Changing an antibody Fv against a bacterial HPt domain-containing protein

The target was a bacterial HPt domain-containing protein: MEDNLNIPEDPFVRELLPEFVDTWIDDLKSQYKKLIDEQKSEELYRMAHTLKGSCYQFGMNEVGDLGIQIMGFAKEKNWEKAAEMEPILISHFEKLKEYLIVNNLYF

The starting Fv, with VH and VL each numbered sequentially, was: VH: EVQLVQSGAEVKKPGESLKISCKGSGYTFTFDLIGWVRQMPGKGLEWMGIININKGSIRYSPSFQGQVTISADKSITTAYLQWSSLKASDTAMYYCAREGKDFSRLYWGQGTLVTVSS VL: DIVMTQTPLSSPVTLGQPASISCRSSQSLLDIHGSTYLSWLQQRPGQPPRLLIYDISYRDSGVPDRFSGSGAGTDFTLKISRVEAEDVGVYYCMQNLNFRWTFGGGTKVEIK

All structures and binding changes described here were predicted by computation, not measured.

Trial 1 introduced VH F31R/R59F, and the result was a predicted loss. VH Arg31 lay against target Glu19, as the phenylalanine had, but formed no salt bridge. VH Arg59 had paired with target Asp10 and rested on target Phe12, whereas VH Phe59 only grazed that ring. VL Arg100 took over the salt bridge, apparently without compensating for the two changes.

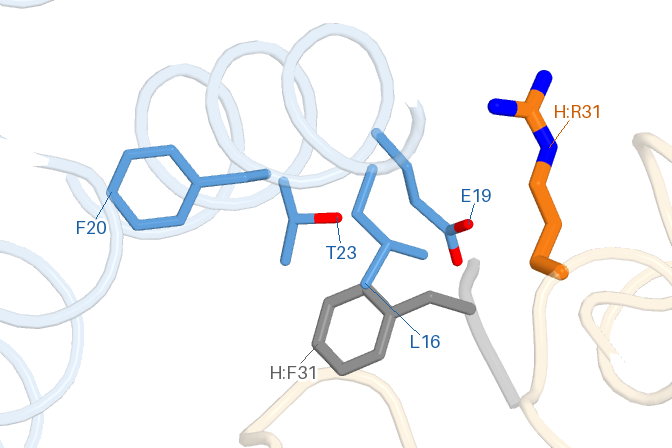
VH F31R near target Glu19 and Phe20, with the old side chain gray, the new one orange and target residues blue. Here and below, any dashes link polar atoms that lie close in one sampled model; some don't hold up in repeat predictions, and the text doesn't count them.

Trial 2 combined VH F31L with VL H33S and left predicted affinity about the same. VH Leu31 kept its contact with target Glu19 and also reached target Phe20. The shorter VL Ser33 stayed against target Tyr56 but lost the histidine's hydrogen bond to target Asn61. Added nonpolar contact may have balanced lost polar contact.

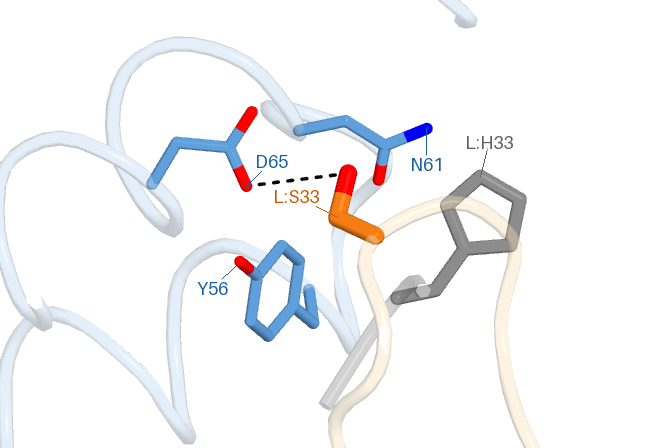
VL H33S beside target Tyr56 and Asn61.

In trial 3, VL Y37F/N96G was predicted to be neutral. Removing the hydroxyl of VL Tyr37 ended its hydrogen bonding to the backbone of target Gly53 and Gln57. The backbone at VL positions 96 and 98 also stopped bonding to target Gln57. The contacts did not explain why these losses were tolerated.

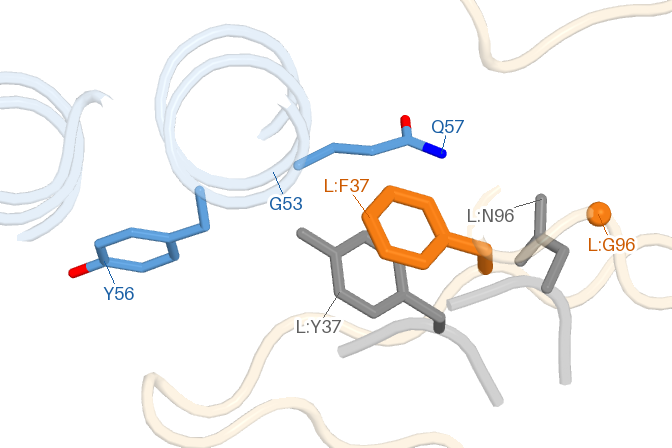
VL Y37F/N96G with target Gly53, Tyr56 and Gln57.

Trial 4 paired VH F31L with VL F99Y, and the predicted effect was negative. VH Leu31 touched target Leu16 and Glu19. VL Phe99 had occupied a largely nonpolar patch formed by target Phe12, Val13, Leu16, Gln57 and Phe58, and tyrosine lost the last two. Its hydroxyl may have suited this site poorly, since burying a polar group without a partner is costly.

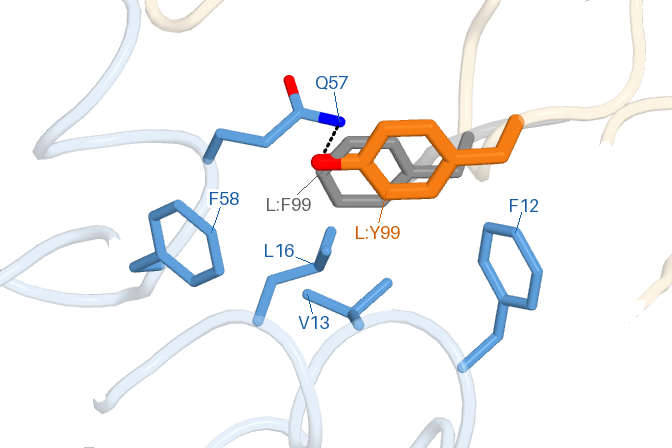
VL F99Y among target Phe12, Val13, Leu16, Gln57 and Phe58.

Trial 5, VH T30R/S57Y, made little difference to predicted binding. VH Arg30 traded the threonine's hydrogen bond with target Thr23 for a salt bridge with target Asp26. VH Tyr57 lay against target Phe12 and Glu15 but lacked the serine's hydrogen bond, while VH Leu33 lost touch with target Phe12 and Leu16. These exchanges plausibly cancelled out.

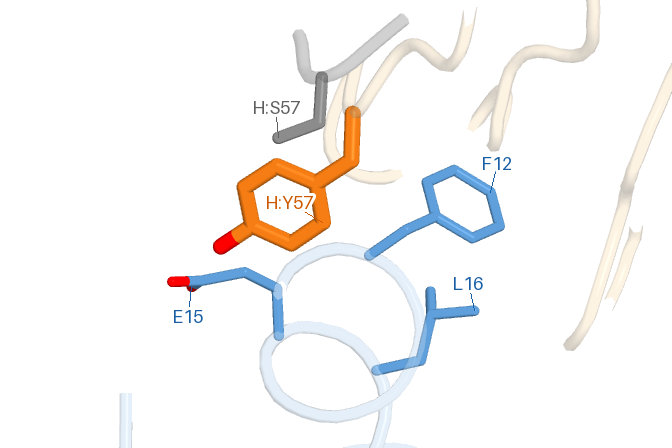
VH S57Y next to target Phe12 and Glu15.

Trial 6 made VH N54R and VL F99W, with no appreciable change in expected affinity. VH Arg54 replaced a hydrogen bond to target Glu19 with a salt bridge, and VL Trp99 preserved the phenylalanine's contacts. The patch thus seemed to accept a larger ring. The new charge pair brought no evident benefit, perhaps because VH Asn52 lost its bond to target Glu15.

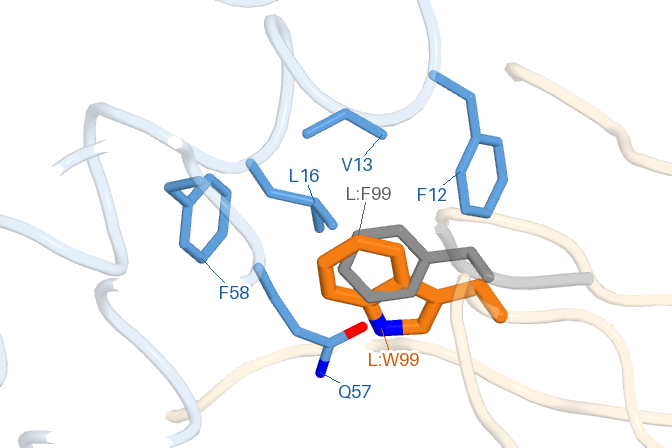
VL F99W with target Phe12, Leu16 and Phe58.

For trial 7, VH T30A with VL L97Q, the predicted effect was neutral. Alanine could not keep the hydrogen bond from VH Thr30 to target Thr23. VL Leu97 had only brushed target Gln57, and its replacement made no lasting contact. Both positions therefore appeared peripheral.

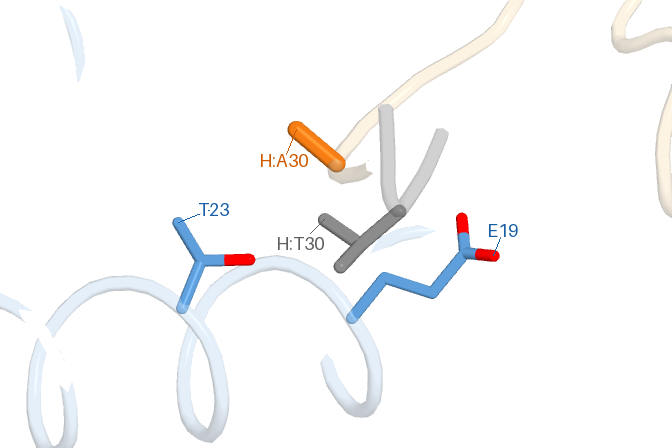
VH T30A near target Glu19 and Thr23.

Trial 8 tested VH R59I/F103Y, and predicted affinity stayed level with the baseline. VH Ile59 retained contact with target Phe12, while VL Arg100 again picked up target Asp10, suggesting that the salt bridge from VH Arg59 was replaceable. The ring at VH position 103 shifted its contact from target Ser54 and Phe58 to target Gly53.

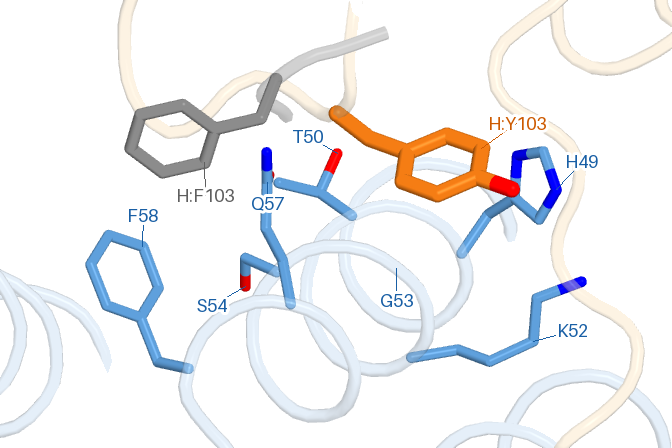
VH F103Y beside target Gly53, Ser54 and Phe58.

Trial 9, VH F31K/F103I, was expected to reduce affinity. Like arginine earlier, VH Lys31 touched target Glu19 without forming a salt bridge. VH Ile103 gave up the ring's contacts with target Ser54 and Phe58 and scarcely reached target Gly53. A short, branched side chain may have been unable to fill that space, although either change could have contributed.

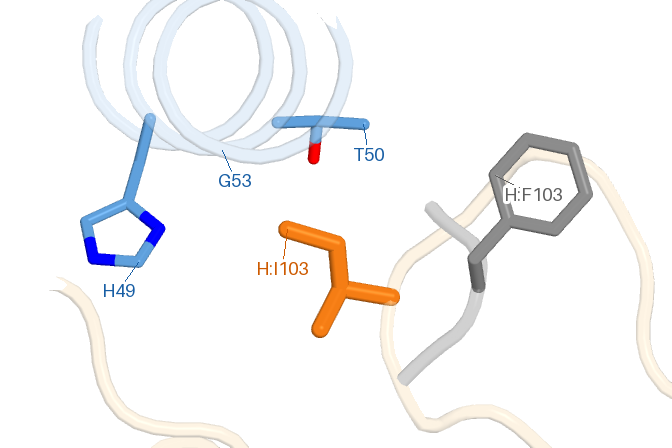
VH F103I near target His49, Thr50 and Gly53, with the old binder laid onto the new pose.

In trial 10, VH N54F and VL F99Q produced a predicted loss. VH Phe54 lost the hydrogen bond to target Glu19 and found no stable partner. VL Gln99 bonded to target Gln57 and still touched target Phe12, but left target Val13, Leu16 and Phe58. An amide was probably a poor substitute for a hydrophobic group here.

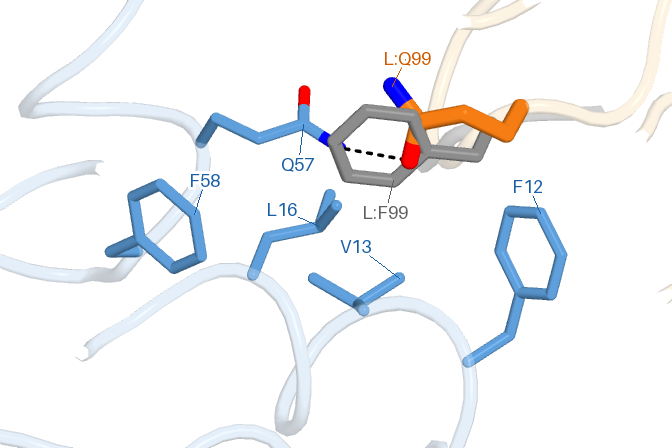
VL F99Q with target Phe12, Leu16 and Gln57.

Trial 11 joined VH K55R to VL F99L, leaving expected affinity essentially unchanged. VH Arg55 lay against target Glu15, as lysine had. VL Leu99 kept only target Phe12 and Val13 from the ring's contacts. Set beside the tyrosine and glutamine trials, this suggested that hydrophobic character mattered more than covering the whole patch.

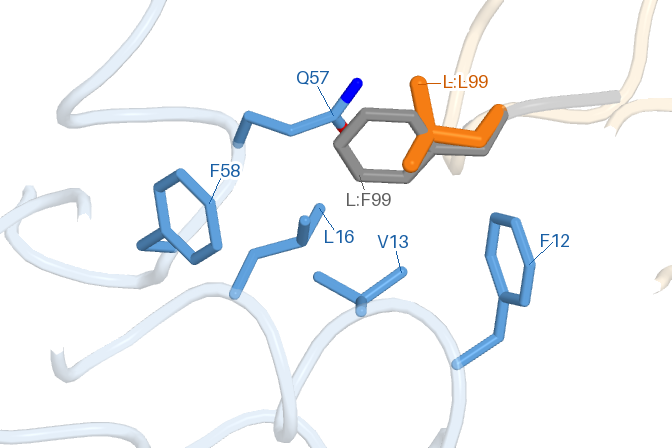
VL F99L near target Phe12, Val13 and Leu16.

Trial 12 introduced VH K55Y/R59F, with a large predicted loss. VH Tyr55 contacted target Glu19 instead of Glu15, and VH Phe59 touched target Phe12 while ceding target Asp10 to VL Arg100. Hydrogen bonds to target Glu15 and Asn61 also disappeared. Removing two positive charges beside an acidic stretch may have hurt, as may the bulk of two new rings.

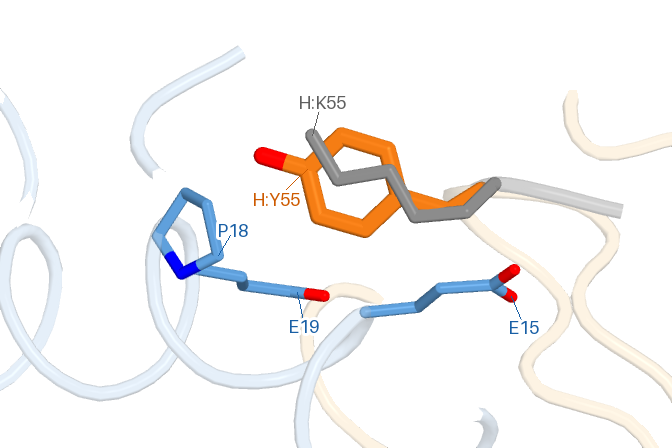
VH K55Y near target Glu15, Pro18 and Glu19, with the old binder laid onto the new pose.

Trial 13 combined VH N52E with VL F99L and was expected to enhance affinity. VH Glu52 exchanged a hydrogen bond to target Glu15 for contact with target Leu16, despite lying near the like charge of target Glu19. VL Leu99 touched target Phe12 and Gln57. Elsewhere, VH Phe31 reached target Phe58, and VH Lys55 bonded to the backbone of target Glu15 and met target Phe107, although VH Lys101 lost its salt bridge to target Asp27.

Since VL F99L had appeared in a neutral pair, VH N52E may have driven this rearrangement, but it was never tested alone. Both changes were carried forward, and this design replaced the starting Fv as the baseline.

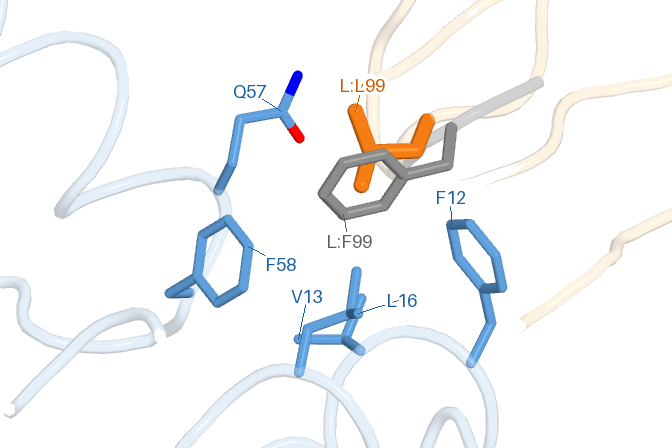
VL F99L with target Phe12, Gln57 and Phe58.

In trial 14, VH F31W/N54G had a negative predicted effect relative to the new baseline. VH Phe31 had been nestled among target Leu16, Glu19, Phe20 and Phe58, and tryptophan lost the first of these. VH Asn54 had made little contact, and glycine made none that persisted. The larger ring may have fitted poorly, or glycine may have loosened the loop.

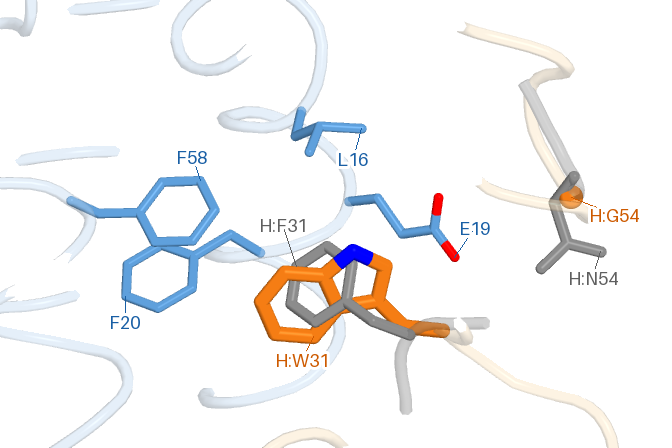
VH F31W/N54G with target Leu16, Glu19, Phe20 and Phe58.

Trial 15, VH F103V/R105K, gave a predicted loss. VH Val103 held on to target Ser54 but not Gln57 or Phe58, and VH Lys105 left a positive charge near target Arg46. VH Lys101 regained its salt bridge to target Asp27, apparently to insufficient effect. As with isoleucine, losing the ring's reach was a plausible cause.

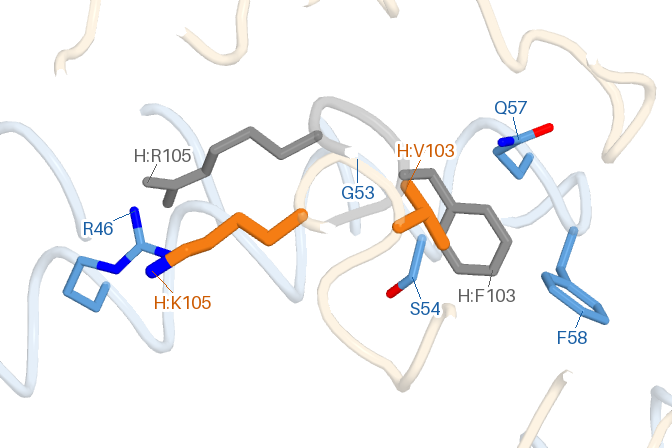
VH F103V/R105K near target Arg46, Ser54, Gln57 and Phe58.

Trial 16 paired VH F31L with VL D31E, and the predicted effect was positive. VH Leu31 retained the ring's contacts with target Leu16, Glu19, Phe20 and Phe58. VL Asp31 had only skimmed target Tyr56, and glutamate had no consistent partner. Leucine may have fitted more comfortably, but no new contact explained the gain. Both changes entered the baseline.

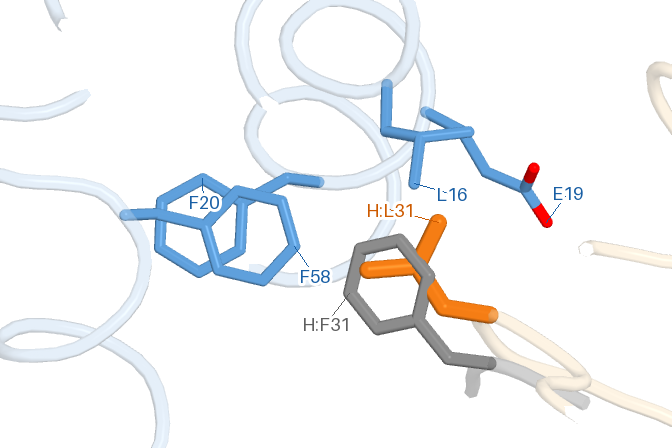
VH F31L among target Leu16, Glu19, Phe20 and Phe58.

Trial 17 made VH F103W and VL T36Y, which were expected to reduce affinity. VH Trp103 kept target Gly53, Ser54 and Phe58 but lost Gln57, while VL Tyr36 hardly reached target Lys52. VH Asp102 also lost its hydrogen bond to target His49, suggesting that the bulkier ring next to it had disturbed the loop. The baseline was retained.

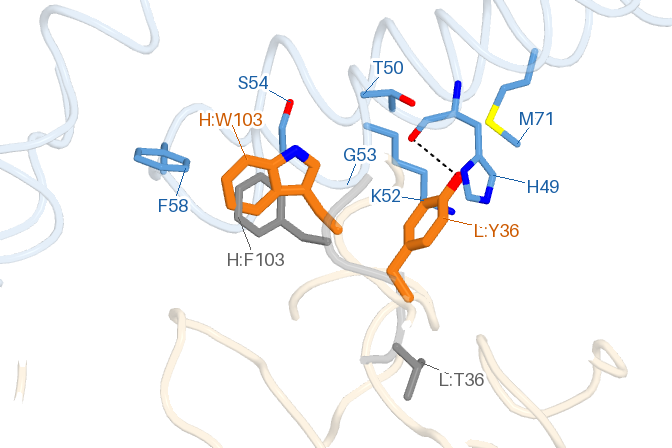
VH F103W and VL T36Y with target His49, Lys52, Gly53, Ser54 and Phe58.

The best design came from trial 16 and carried VH F31L/N52E and VL D31E/F99L. It showed a large predicted gain over the start, with a confidently modelled interface.

Its sequence was: VH: EVQLVQSGAEVKKPGESLKISCKGSGYTFTLDLIGWVRQMPGKGLEWMGIIEINKGSIRYSPSFQGQVTISADKSITTAYLQWSSLKASDTAMYYCAREGKDFSRLYWGQGTLVTVSS VL: DIVMTQTPLSSPVTLGQPASISCRSSQSLLEIHGSTYLSWLQQRPGQPPRLLIYDISYRDSGVPDRFSGSGAGTDFTLKISRVEAEDVGVYYCMQNLNLRWTFGGGTKVEIK

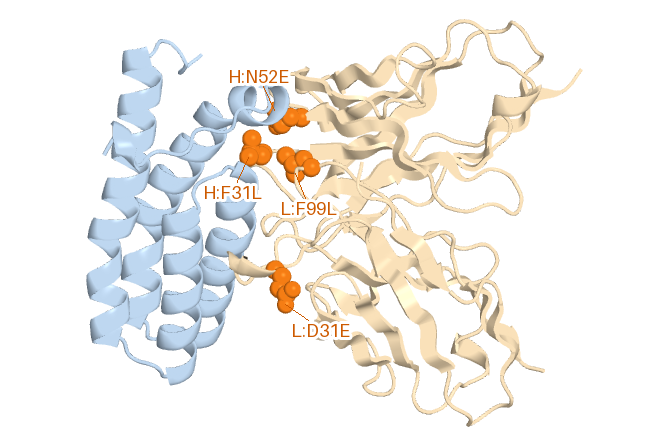
The final complex, with the target pale blue, the binder pale orange and side chains that differ from the start as orange spheres.

Overall, the predictions favored hydrophobic side chains of moderate size against the surface around target Phe12, Leu16, Phe20 and Phe58. Leucine served at VH position 31 and VL position 99, with VH Leu33 and Ile50 helping to cover target Phe12. At VH position 103 they favored phenylalanine and tolerated tyrosine.

Around this core, the favored design placed VH Lys55, Ser57 and Arg59 toward target Glu15 and Asp10, and VH Glu52 against target Leu16. VH Asp102 and VL Asp55 bonded to target His49, and the backbone of VL Asn96 and Asn98 bonded to target Gln57, though several polar contacts seemed dispensable.

Because changes came in pairs, the cautions remained inferences. The predictions disfavored designs with a positive charge or tryptophan at VH position 31, tyrosine or glutamine at VL position 99, and isoleucine, valine or tryptophan at VH position 103. They also disfavored phenylalanine at VH position 59, especially together with tyrosine at VH position 55.